# An antibody Fv against a Methylobacterium DUF6894 protein

Our starting design is an antibody Fv that lies across a helix of its target, a DUF6894 domain-containing protein from Methylobacterium. The heavy chain meets the helix and neighbouring strands, while the light chain reaches a hydrophobic patch and the loop after the helix. Every structure and binding effect we discuss is a computational prediction, and none has been measured in the laboratory.

Here is the target: MPARFHFDLEQGTEAIRDEDGVEVRSLSIAIEQAQLSIDELRETGELADGDGWTLVIRDERGTALHRLSI

And here is the starting design: VH: EVQLVESGGGVVQPGGSLRLSCAASGFTFSSFTMHWVRQAPGKGLEWVSVIYPKGGFTYYADSVKGRFSISRDDSKNSLYLQMNSLRTEDTALYYCAKLGVKKKEDEEESEENEDVWGQGTTVTVSS VL: QSVLTQPPSASGTPGQRVTISCSGSSSKLGLMRVNWYQQLPGTAPKLLIYSNNKRPSGVPDRFSGSKSGTSASLAISGLQSEDEADYYCAARDLITGVVFGGGTKLTVL

A model of the two together, with the target as the first chain:
């Protein structure tokens, strides 16, 4: 069953919220897509390295479901 | 030779719909993130939408959210943009693009991994 | 939504060095690297610089890029008449997609 996930960026007390979110069939697919996006941005050189940012996947209630290092 | 060829543009009244297509050749289309970028007459570049490979995450510019829908068909090496509820401010040349330089290693440069743009297809929304 | 600010125009004479600036918010530009595009009249954009300062194959070394904090710069040395074009900086936001600067029209006098 599709669900809406929010892909927030966090570093210490700083956060950049994904206010709209993305509708995805499952959490496991959302995790896979997020990792592919991160990998591509590193491969194209568009993502700065080493800053300690985390991509946090949240549900509509704001619960953190998964975290990916950037 | 890597190519992107857009089609499907035309003249439509406000509130109308159009479907743009982009035919890709010369690279493994299914492996690449694809974008639509537009340029209103005499104006700058405006990013419109992206679709990622494998399971197809999509994102949209605020100006088109809820009205435009990006999709891809990897078996046909094709990218699409469905445009609904068109407005006069959507008038632009629409480019299909594979943005950025994708390098897995630090060694060989491959034409497949380079930035590629089509020549665009014109959408005119006027009453 | 992020904004990348460029001067609307720049100019120089043949042989001179010209720079074009690009600036944005620190939280977003600090994570992302900057690309630069050239658009000759009547043509599709062409990538000049990626990852702040790298040149794709076929781009002359008189084009160079740099980034410091929230500011990026494109430099063109040995300016030539065919460099007259529009220039755009761009960055891909991890979440929302690509942001283009407003563009700079370069005139070669």
């Amino acid at each position: 069953m599709p669900a809406r996930f929010h892909f927030d960026l966090e570093q210490g007390t700083e956060a950049i919220r994904d206010e709209d979110g993305v509708e995805v069939r499952s959490l496991s697919i959302a995790i896979e897509q997020a990792q592919l996006s991160i990998d591509e941005l590193r491969e194209t050189g568009e993502l700065a390295d080493g800053d300690g940012w985390t991509l946090v996947i949240r549900d509509e209630r704001g619960t953190a479901l998964h975290r990916l290092s950037i | 030779e890597v190519q992107l060829v857009e089609s499907g543009g035309g003249v439509v009244q406000p509130g109308g719909s159009l479907r743009l297509s982009c035919a890709a050749s010369g690279f493994t289309f299914s492996s690449f993130t694809m974008h639509w970028v537009r340029q209103a007459p005499g104006k700058g570049l405006e990013w419109v939408s992206v679709i990622y490979p494998k399971g197809g995450f999509t994102y949209y510019a605020d100006s088109v959210k809820g009205r435009f829908s990006i999709s891809r068909d990897d078996s046909k090496n094709s990218l699409y943009l469905q445009m609904n509820s068109l407005r006069t401010e959507d008038t632009a040349l629409y480019y299909c693009a594979k943005l950025g330089v994708k390098k897995k290693e630090d060694e060989e440069e491959s034409e497949e991994n380079e930035d590629v743009w089509g020549q665009g297809t014109t959408v005119t929304v006027s009453s | 939504q992020s904004v990348l600010t460029q001067p609307p125009s720049a100019s120089g004479t043949p042989g001179q060095r010209v720079t074009i600036s690009c600036s944005g918010s620190s939280s977003k530009l600090g994570l992302m690297r900057v690309n630069w595009y050239q658009q000759l009249p009547g043509t599709a954009p062409k990538l000049l610089i990626y990852s702040n300062n790298k040149r794709p194959s076929g781009v002359p070394d008189r084009f160079s890029g740099s980034k410091s904090g929230t500011s990026a710069s494109l430099a063109i040395s040995g300016l030539q008449s065919e460099d007259e074009a529009d220039y755009y900086c761009a960055a891909r936001d991890l979440i929302t997609g690509v942001v283009f600067g407003g563009g700079t029209k370069l005139t070669v006098l």

Binder residues carry H: or L: for the heavy or light chain, and unprefixed residues are the target's. Numbering runs sequentially along each chain.

At the outset, H:Phe57 rests on Phe7 and Val24, and H:Thr33 hydrogen-bonds to Glu40. L:Arg92 forms salt bridges with Glu40 and Glu46, and H:Lys65 forms one with Asp20. Each candidate is built on the running best and compared with it.

## The hydrophobic patch and the helix face

We begin with valine in place of L:Leu94, which packs in CDR-L3 against Leu9, Ile38, Leu41 and Ile70. Binding-wise, the valine variant is predicted to be essentially unchanged. The shorter side chain keeps Leu9 and Leu41, which may be all the hydrophobic contact this position needs. We keep leucine.

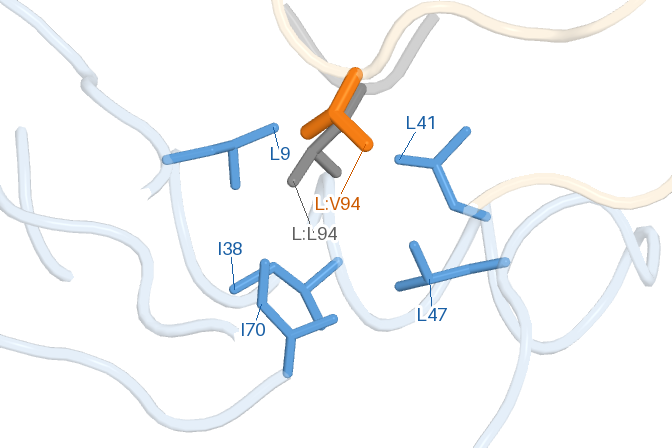
Valine in place of L:Leu94 near Leu9, Ile38, Leu41 and Ile70, with the old side chain gray, the new one orange and target residues blue. Each close-up shows one of several predicted models, with close polar atoms joined by dashes; the text goes by what most predictions agree on, which may be fewer bonds.

Next comes phenylalanine in place of H:Tyr52, a CDR-H2 residue lying against Ser37 on the helix. Following this swap, predicted binding to the target is about the same. The ring still meets Ser37, so the hydroxyl seems dispensable. The starting design remains the running best.

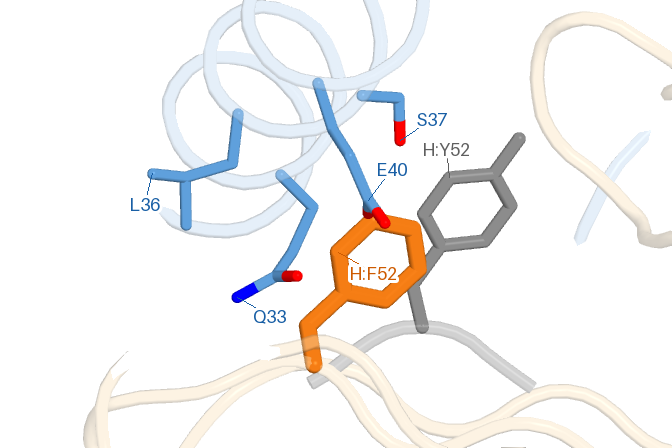
Phenylalanine in place of H:Tyr52, beside Gln33, Leu36, Ser37 and Glu40.

Now take tryptophan in place of H:Tyr52, together with phenylalanine in place of H:Tyr59, which touches Val22. Modelled binding by this variant resembles that of the running best. Tryptophan spreads over Gln33, Ser37 and Glu40, while H:Phe59 has no lasting contact. A gain and a loss could be cancelling, or both could be neutral. Neither swap is kept.

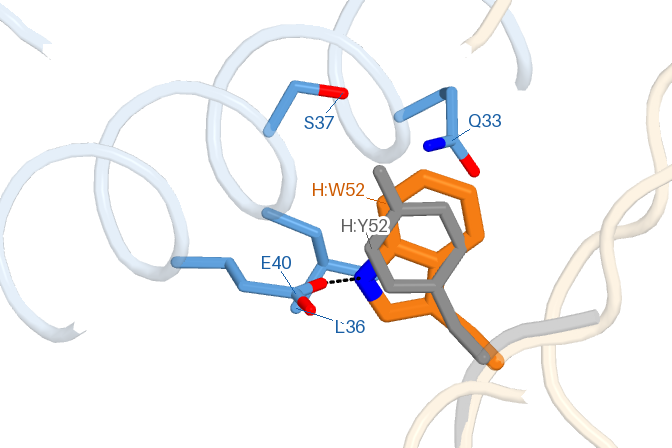
Tryptophan in place of H:Tyr52 near Gln33, Ser37 and Glu40, with the old binder laid onto the new pose.

## CDR-L1, CDR-L3 and their neighbours

This candidate has methionine in place of L:Leu31 and phenylalanine in place of L:Thr96. The leucine lies against Trp53 and shares a backbone hydrogen bond with Ala48; the threonine has no consistent partner. Were the binder to take on both swaps, the predicted result would be an improvement in binding. Methionine repeats leucine's contacts, and the new ring reaches Phe7 and Asp18. This pair alone cannot tell us which swap matters, and both go into the running best.

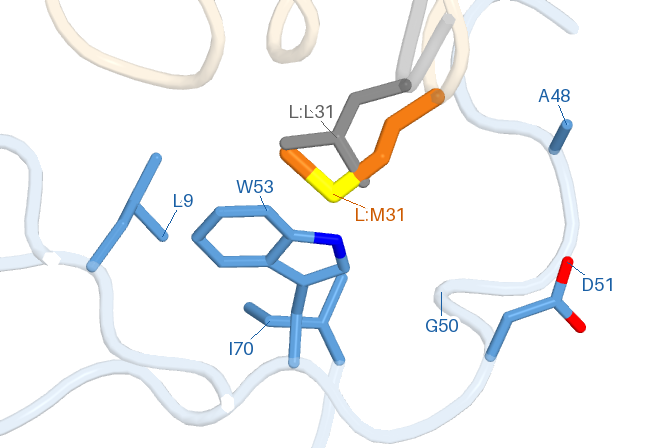
Methionine in place of L:Leu31, near Leu9, Ala48 and Trp53.

What about leucine back in place of L:Met31, next to Trp53 and Ala48? Following this reversal, the modelled complex shows essentially unchanged binding. Leucine keeps both contacts and adds Leu47. That points to L:Phe96 as the source of the earlier gain, probably through aromatic packing against Phe7. Methionine stays.

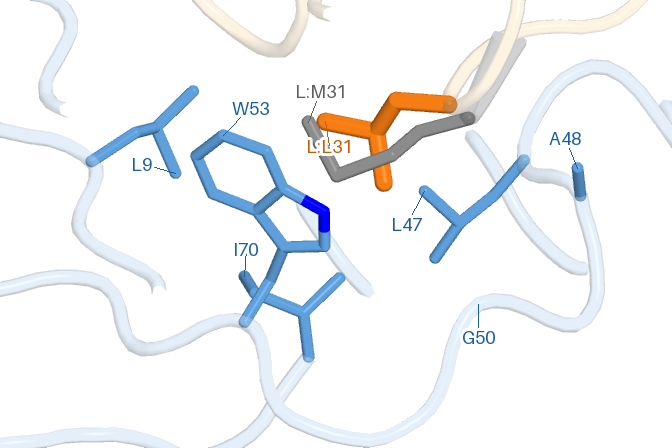
Leucine in place of L:Met31, near Leu47, Ala48 and Trp53.

Next door, we have serine in place of L:Met32, which lies across Leu41, Glu46 and Leu47. Binding-wise, the serine variant is predicted to be impaired. It only grazes Glu46, and is presumably too short and polar to cover the two leucines. We keep methionine.

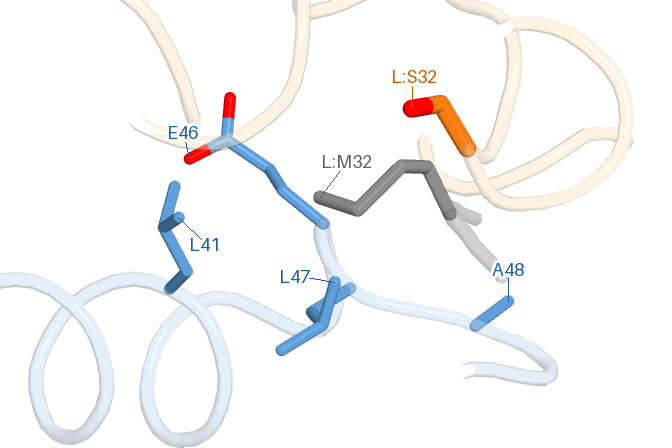
Serine in place of L:Met32, with Leu41, Glu46, Leu47 and Ala48.

Now consider asparagine in place of H:Tyr59, which touches Val22, plus valine in place of L:Phe96, which touches Phe7 and Asp18. Following these swaps, predicted binding to the target is sharply reduced. The binder has no reliable placement, so we cannot describe new contacts. Removing two rings from adjoining parts of the surface plausibly costs too much packing, though we cannot divide the blame. Both rings stay.

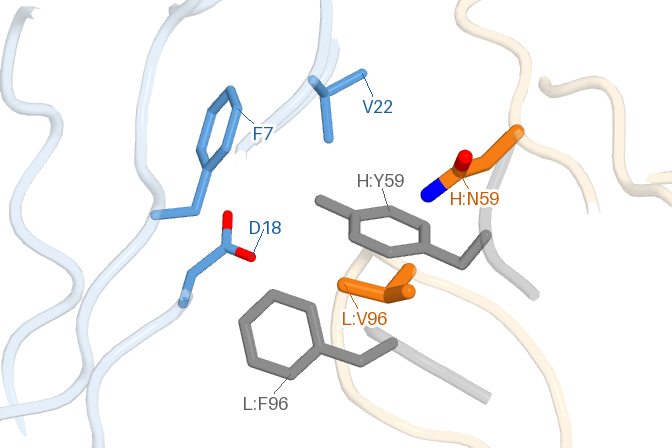
Valine in place of L:Phe96 and asparagine in place of H:Tyr59, with Phe7, Asp18 and Val22.

Then comes tyrosine in place of L:Ile95, which sits against Phe7 and Ser37. Predicted binding by the tyrosine variant trails that of the running best. The ring turns to Arg17 and Asp18 and hydrogen-bonds to their backbone. Meanwhile L:Phe96 loses Asp18, and H:Phe57 loses Val24 and Ala30. The extra bulk seems to unsettle its neighbours, and isoleucine stays.

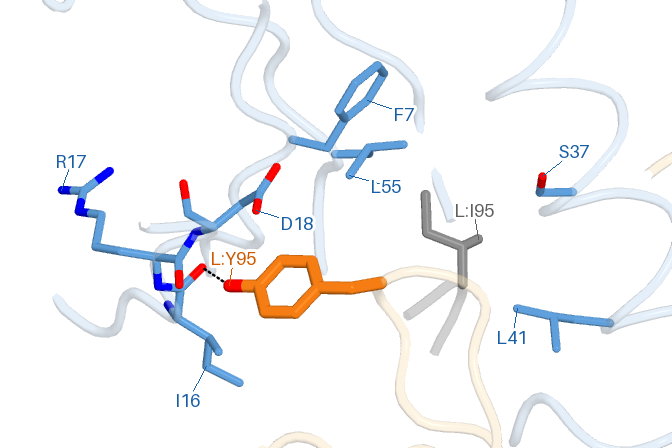
Tyrosine in place of L:Ile95, with Phe7, Arg17, Asp18 and Ser37.

## Along the helix to its end

In CDR-H3, we put leucine in place of H:Lys103, whose contact is a backbone hydrogen bond with Glu43. Were the binder to take on this swap, we would expect an improvement in binding. Leucine preserves the bond and packs against Glu43 and Thr44. Elsewhere, H:Tyr59 gains a hydrogen bond to Asp18, and L:Arg33 a salt bridge with Asp49. Even beside a glutamate, nonpolar packing apparently offers more than an unpaired positive charge. This becomes the running best.

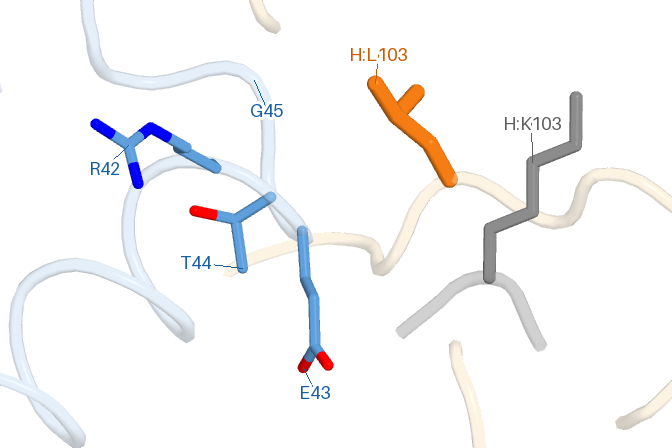
Leucine in place of H:Lys103, beside Glu43, Thr44 and Gly45.

On this background, we revisit serine in place of L:Met32, which now rests on Leu47. Following the swap, the complex shows greatly impaired binding in the prediction. Serine just brushes Glu46 and Ala48, and L:Ser51 loses its packing on Gly45. Leaving Leu47 uncovered is the likely cost in both backgrounds, so methionine remains.

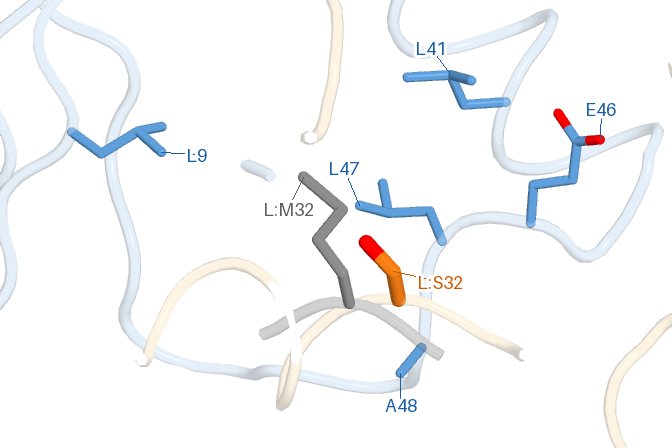
Serine in place of L:Met32, near Glu46, Leu47 and Ala48.

The next candidate pairs leucine in place of H:Phe57 with histidine in place of H:Leu103. The phenylalanine covers Phe7, Val22, Val24 and Gln33, while H:Leu103 packs on Glu43 and Thr44. Binding-wise, this variant is computed to be impaired. H:Leu57 misses Val24, and histidine retains only the backbone bond to Glu43. Either loss of packing could be responsible, and we adopt neither swap.

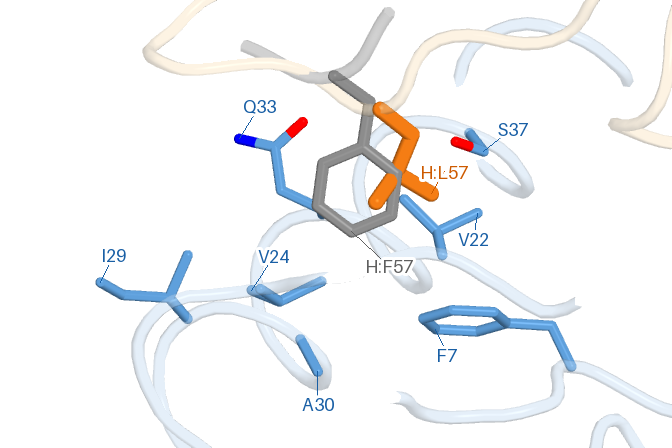
Leucine in place of H:Phe57, with Phe7, Val22, Val24 and Gln33.

## CDR-H2 and the light-chain loops

Consider asparagine in place of H:Gly55, a CDR-H2 residue with no regular target contact. Following this swap, predicted binding to the target is greatly enhanced. Asparagine packs against Ile29 and hydrogen-bonds to Glu32 and Gln33, and neighbouring H:Lys54 gains a salt bridge with Glu32. An amide can both donate and accept hydrogen bonds, which likely suits this polar stretch of helix. We have a new running best.

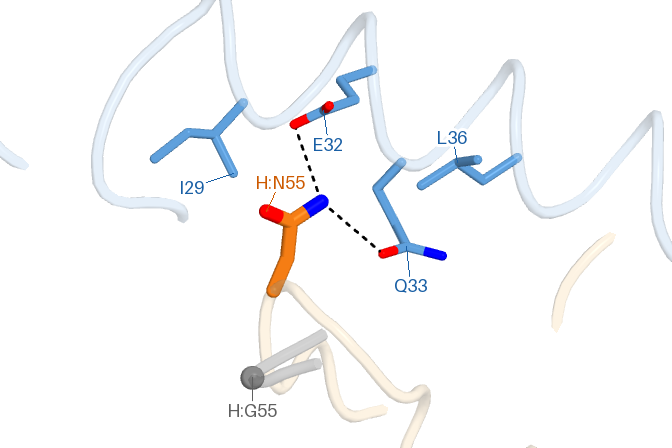
Asparagine in place of H:Gly55, with Ile29, Glu32, Gln33 and Leu36.

In CDR-L2, we try histidine in place of L:Ser51, which sits against Gly45 and hydrogen-bonds to its backbone. Modelled binding by the histidine variant falls far behind that of the running best. The ring meets Thr44 instead, and the Gly45 bond disappears, as does the bond between H:Leu103 and Glu43. There is probably too little room for a ring where the helix ends. Serine stays.

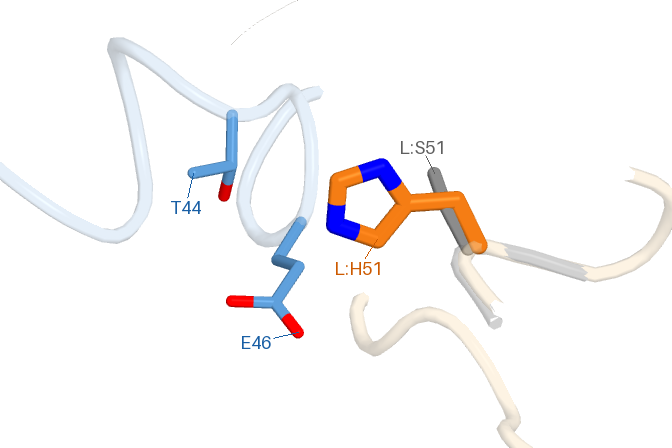
Histidine in place of L:Ser51 near Thr44 and Glu46, with the old binder laid onto the new pose.

Now take tryptophan in place of L:Ile95, which by this point nestles against Ala34, Leu41 and Leu55. Were the binder to take on this swap, the predicted result would be a loss of binding. Tryptophan reaches widely, to Phe7, Leu9, Ile38, Leu41, Leu55 and Ile70. But H:Asn55 loses Ile29 and its bond to Glu32, and H:Tyr52 leaves Ser37. As with tyrosine, a large ring here appears to disturb the heavy chain's fit. We keep isoleucine.

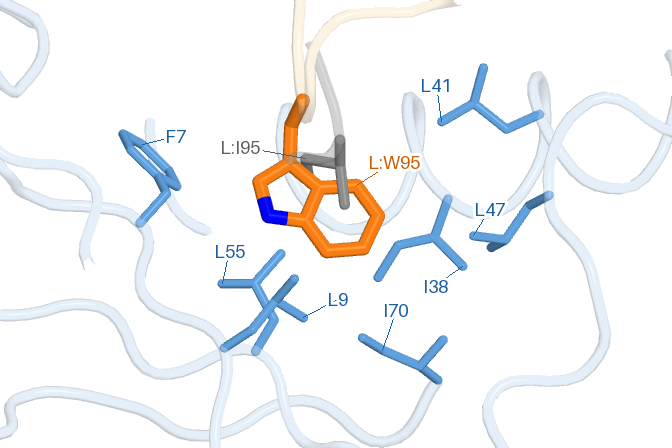
Tryptophan in place of L:Ile95, among Phe7, Leu9, Ile38, Leu41, Leu55 and Ile70.

Next is arginine in place of L:Tyr50, a framework residue that only skims Thr44. Following this swap, the modelled complex shows impaired binding. Arginine finds no stable partner despite the acidic residues in this region, and the hydrogen bonds from H:Asn55 to Glu32 and H:Tyr59 to Asp18 are lost. The local contacts do not explain those distant changes. Tyrosine stays.

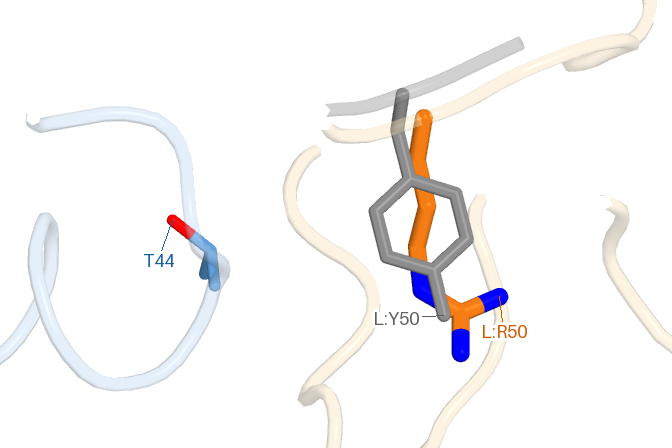
Arginine in place of L:Tyr50, with Thr44.

Back in CDR-H2, we put isoleucine in place of H:Pro53, which makes only glancing contact with Gln33. Binding-wise, the isoleucine variant is predicted to be severely impaired. Its own contact is just as faint, but H:Asn55 loses its hydrogen bond to Gln33, and H:Tyr59 its bond to Asp18. Proline restricts the backbone, so it may hold this loop in the shape those bonds need. We retain it.

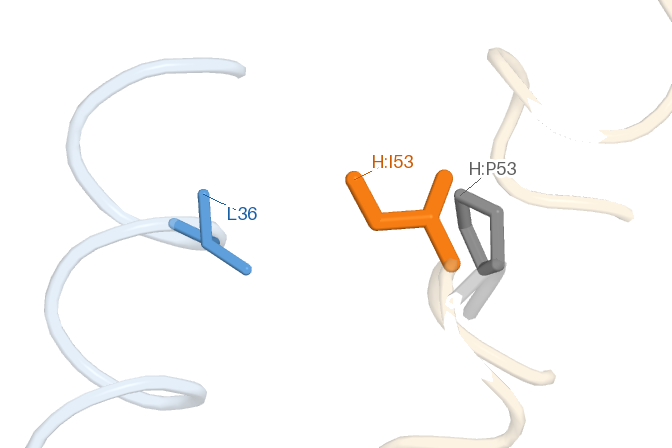
Isoleucine in place of H:Pro53, with Leu36.

In CDR-L1, we combine isoleucine in place of L:Met31 with arginine in place of L:Met32. The former touches Leu9 and Trp53 and bonds to the Ala48 backbone; the latter covers Leu47. Following these swaps, predicted binding to the target is reduced. Isoleucine keeps Trp53 and Ala48, trading Leu9 for Leu47, while arginine hardly reaches Ile16 and Glu46. A polar residue at L:32 would fit the serine results, but arginine's effect is not isolated here. Both methionines stay.

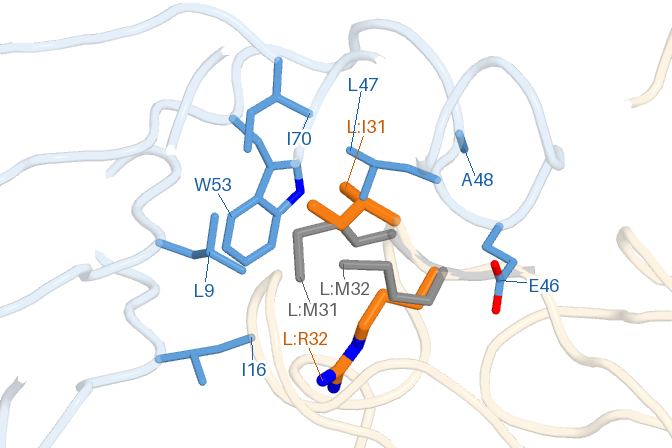
Isoleucine in place of L:Met31 and arginine in place of L:Met32, near Leu9, Ile16, Glu46, Leu47 and Trp53.

## What this target wants

The best design overall carries L:Met31, L:Phe96, H:Leu103 and H:Asn55. It is predicted to bind far better than the start, with a confidently modelled interface.

Here is its sequence: VH: EVQLVESGGGVVQPGGSLRLSCAASGFTFSSFTMHWVRQAPGKGLEWVSVIYPKNGFTYYADSVKGRFSISRDDSKNSLYLQMNSLRTEDTALYYCAKLGVKLKEDEEESEENEDVWGQGTTVTVSS VL: QSVLTQPPSASGTPGQRVTISCSGSSSKLGMMRVNWYQQLPGTAPKLLIYSNNKRPSGVPDRFSGSKSGTSASLAISGLQSEDEADYYCAARDLIFGVVFGGGTKLTVL

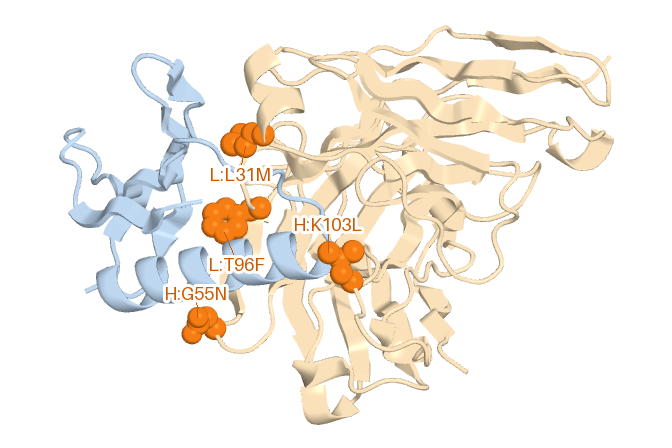
The whole final complex, with the target pale blue, the binder pale orange and side chains that differ from the start as orange spheres.

The predictions favor well-fitted hydrophobic side chains over the target's nonpolar surface: a ring at L:96 against Phe7, methionine at L:32 over Leu47, and isoleucine at L:95 against Leu41 and Leu55. They also favor leucine at H:103 by the end of the helix. The rings at H:57 and H:59 look worth keeping, although they were changed only in paired swaps. There is latitude for leucine or methionine at L:31, leucine or valine at L:94, and tyrosine or phenylalanine at H:52.

At the polar sites, the models favor asparagine at H:55 for Glu32 and Gln33, with proline at H:53 apparently supporting it, and a small serine at L:51 for the Gly45 backbone. Salt bridges from H:Lys54, H:Lys65, L:Arg33 and L:Arg92 complete the modelled interface, though no swap tests them.

The predictions argue against large rings at L:95 or L:51, a small polar residue at L:32, and stripping the rings from H:59 and L:96 together. Nor do they reward adding arginine at L:50 without a partner. Above all, they favor new contacts that leave the key existing hydrogen bonds and packing in place.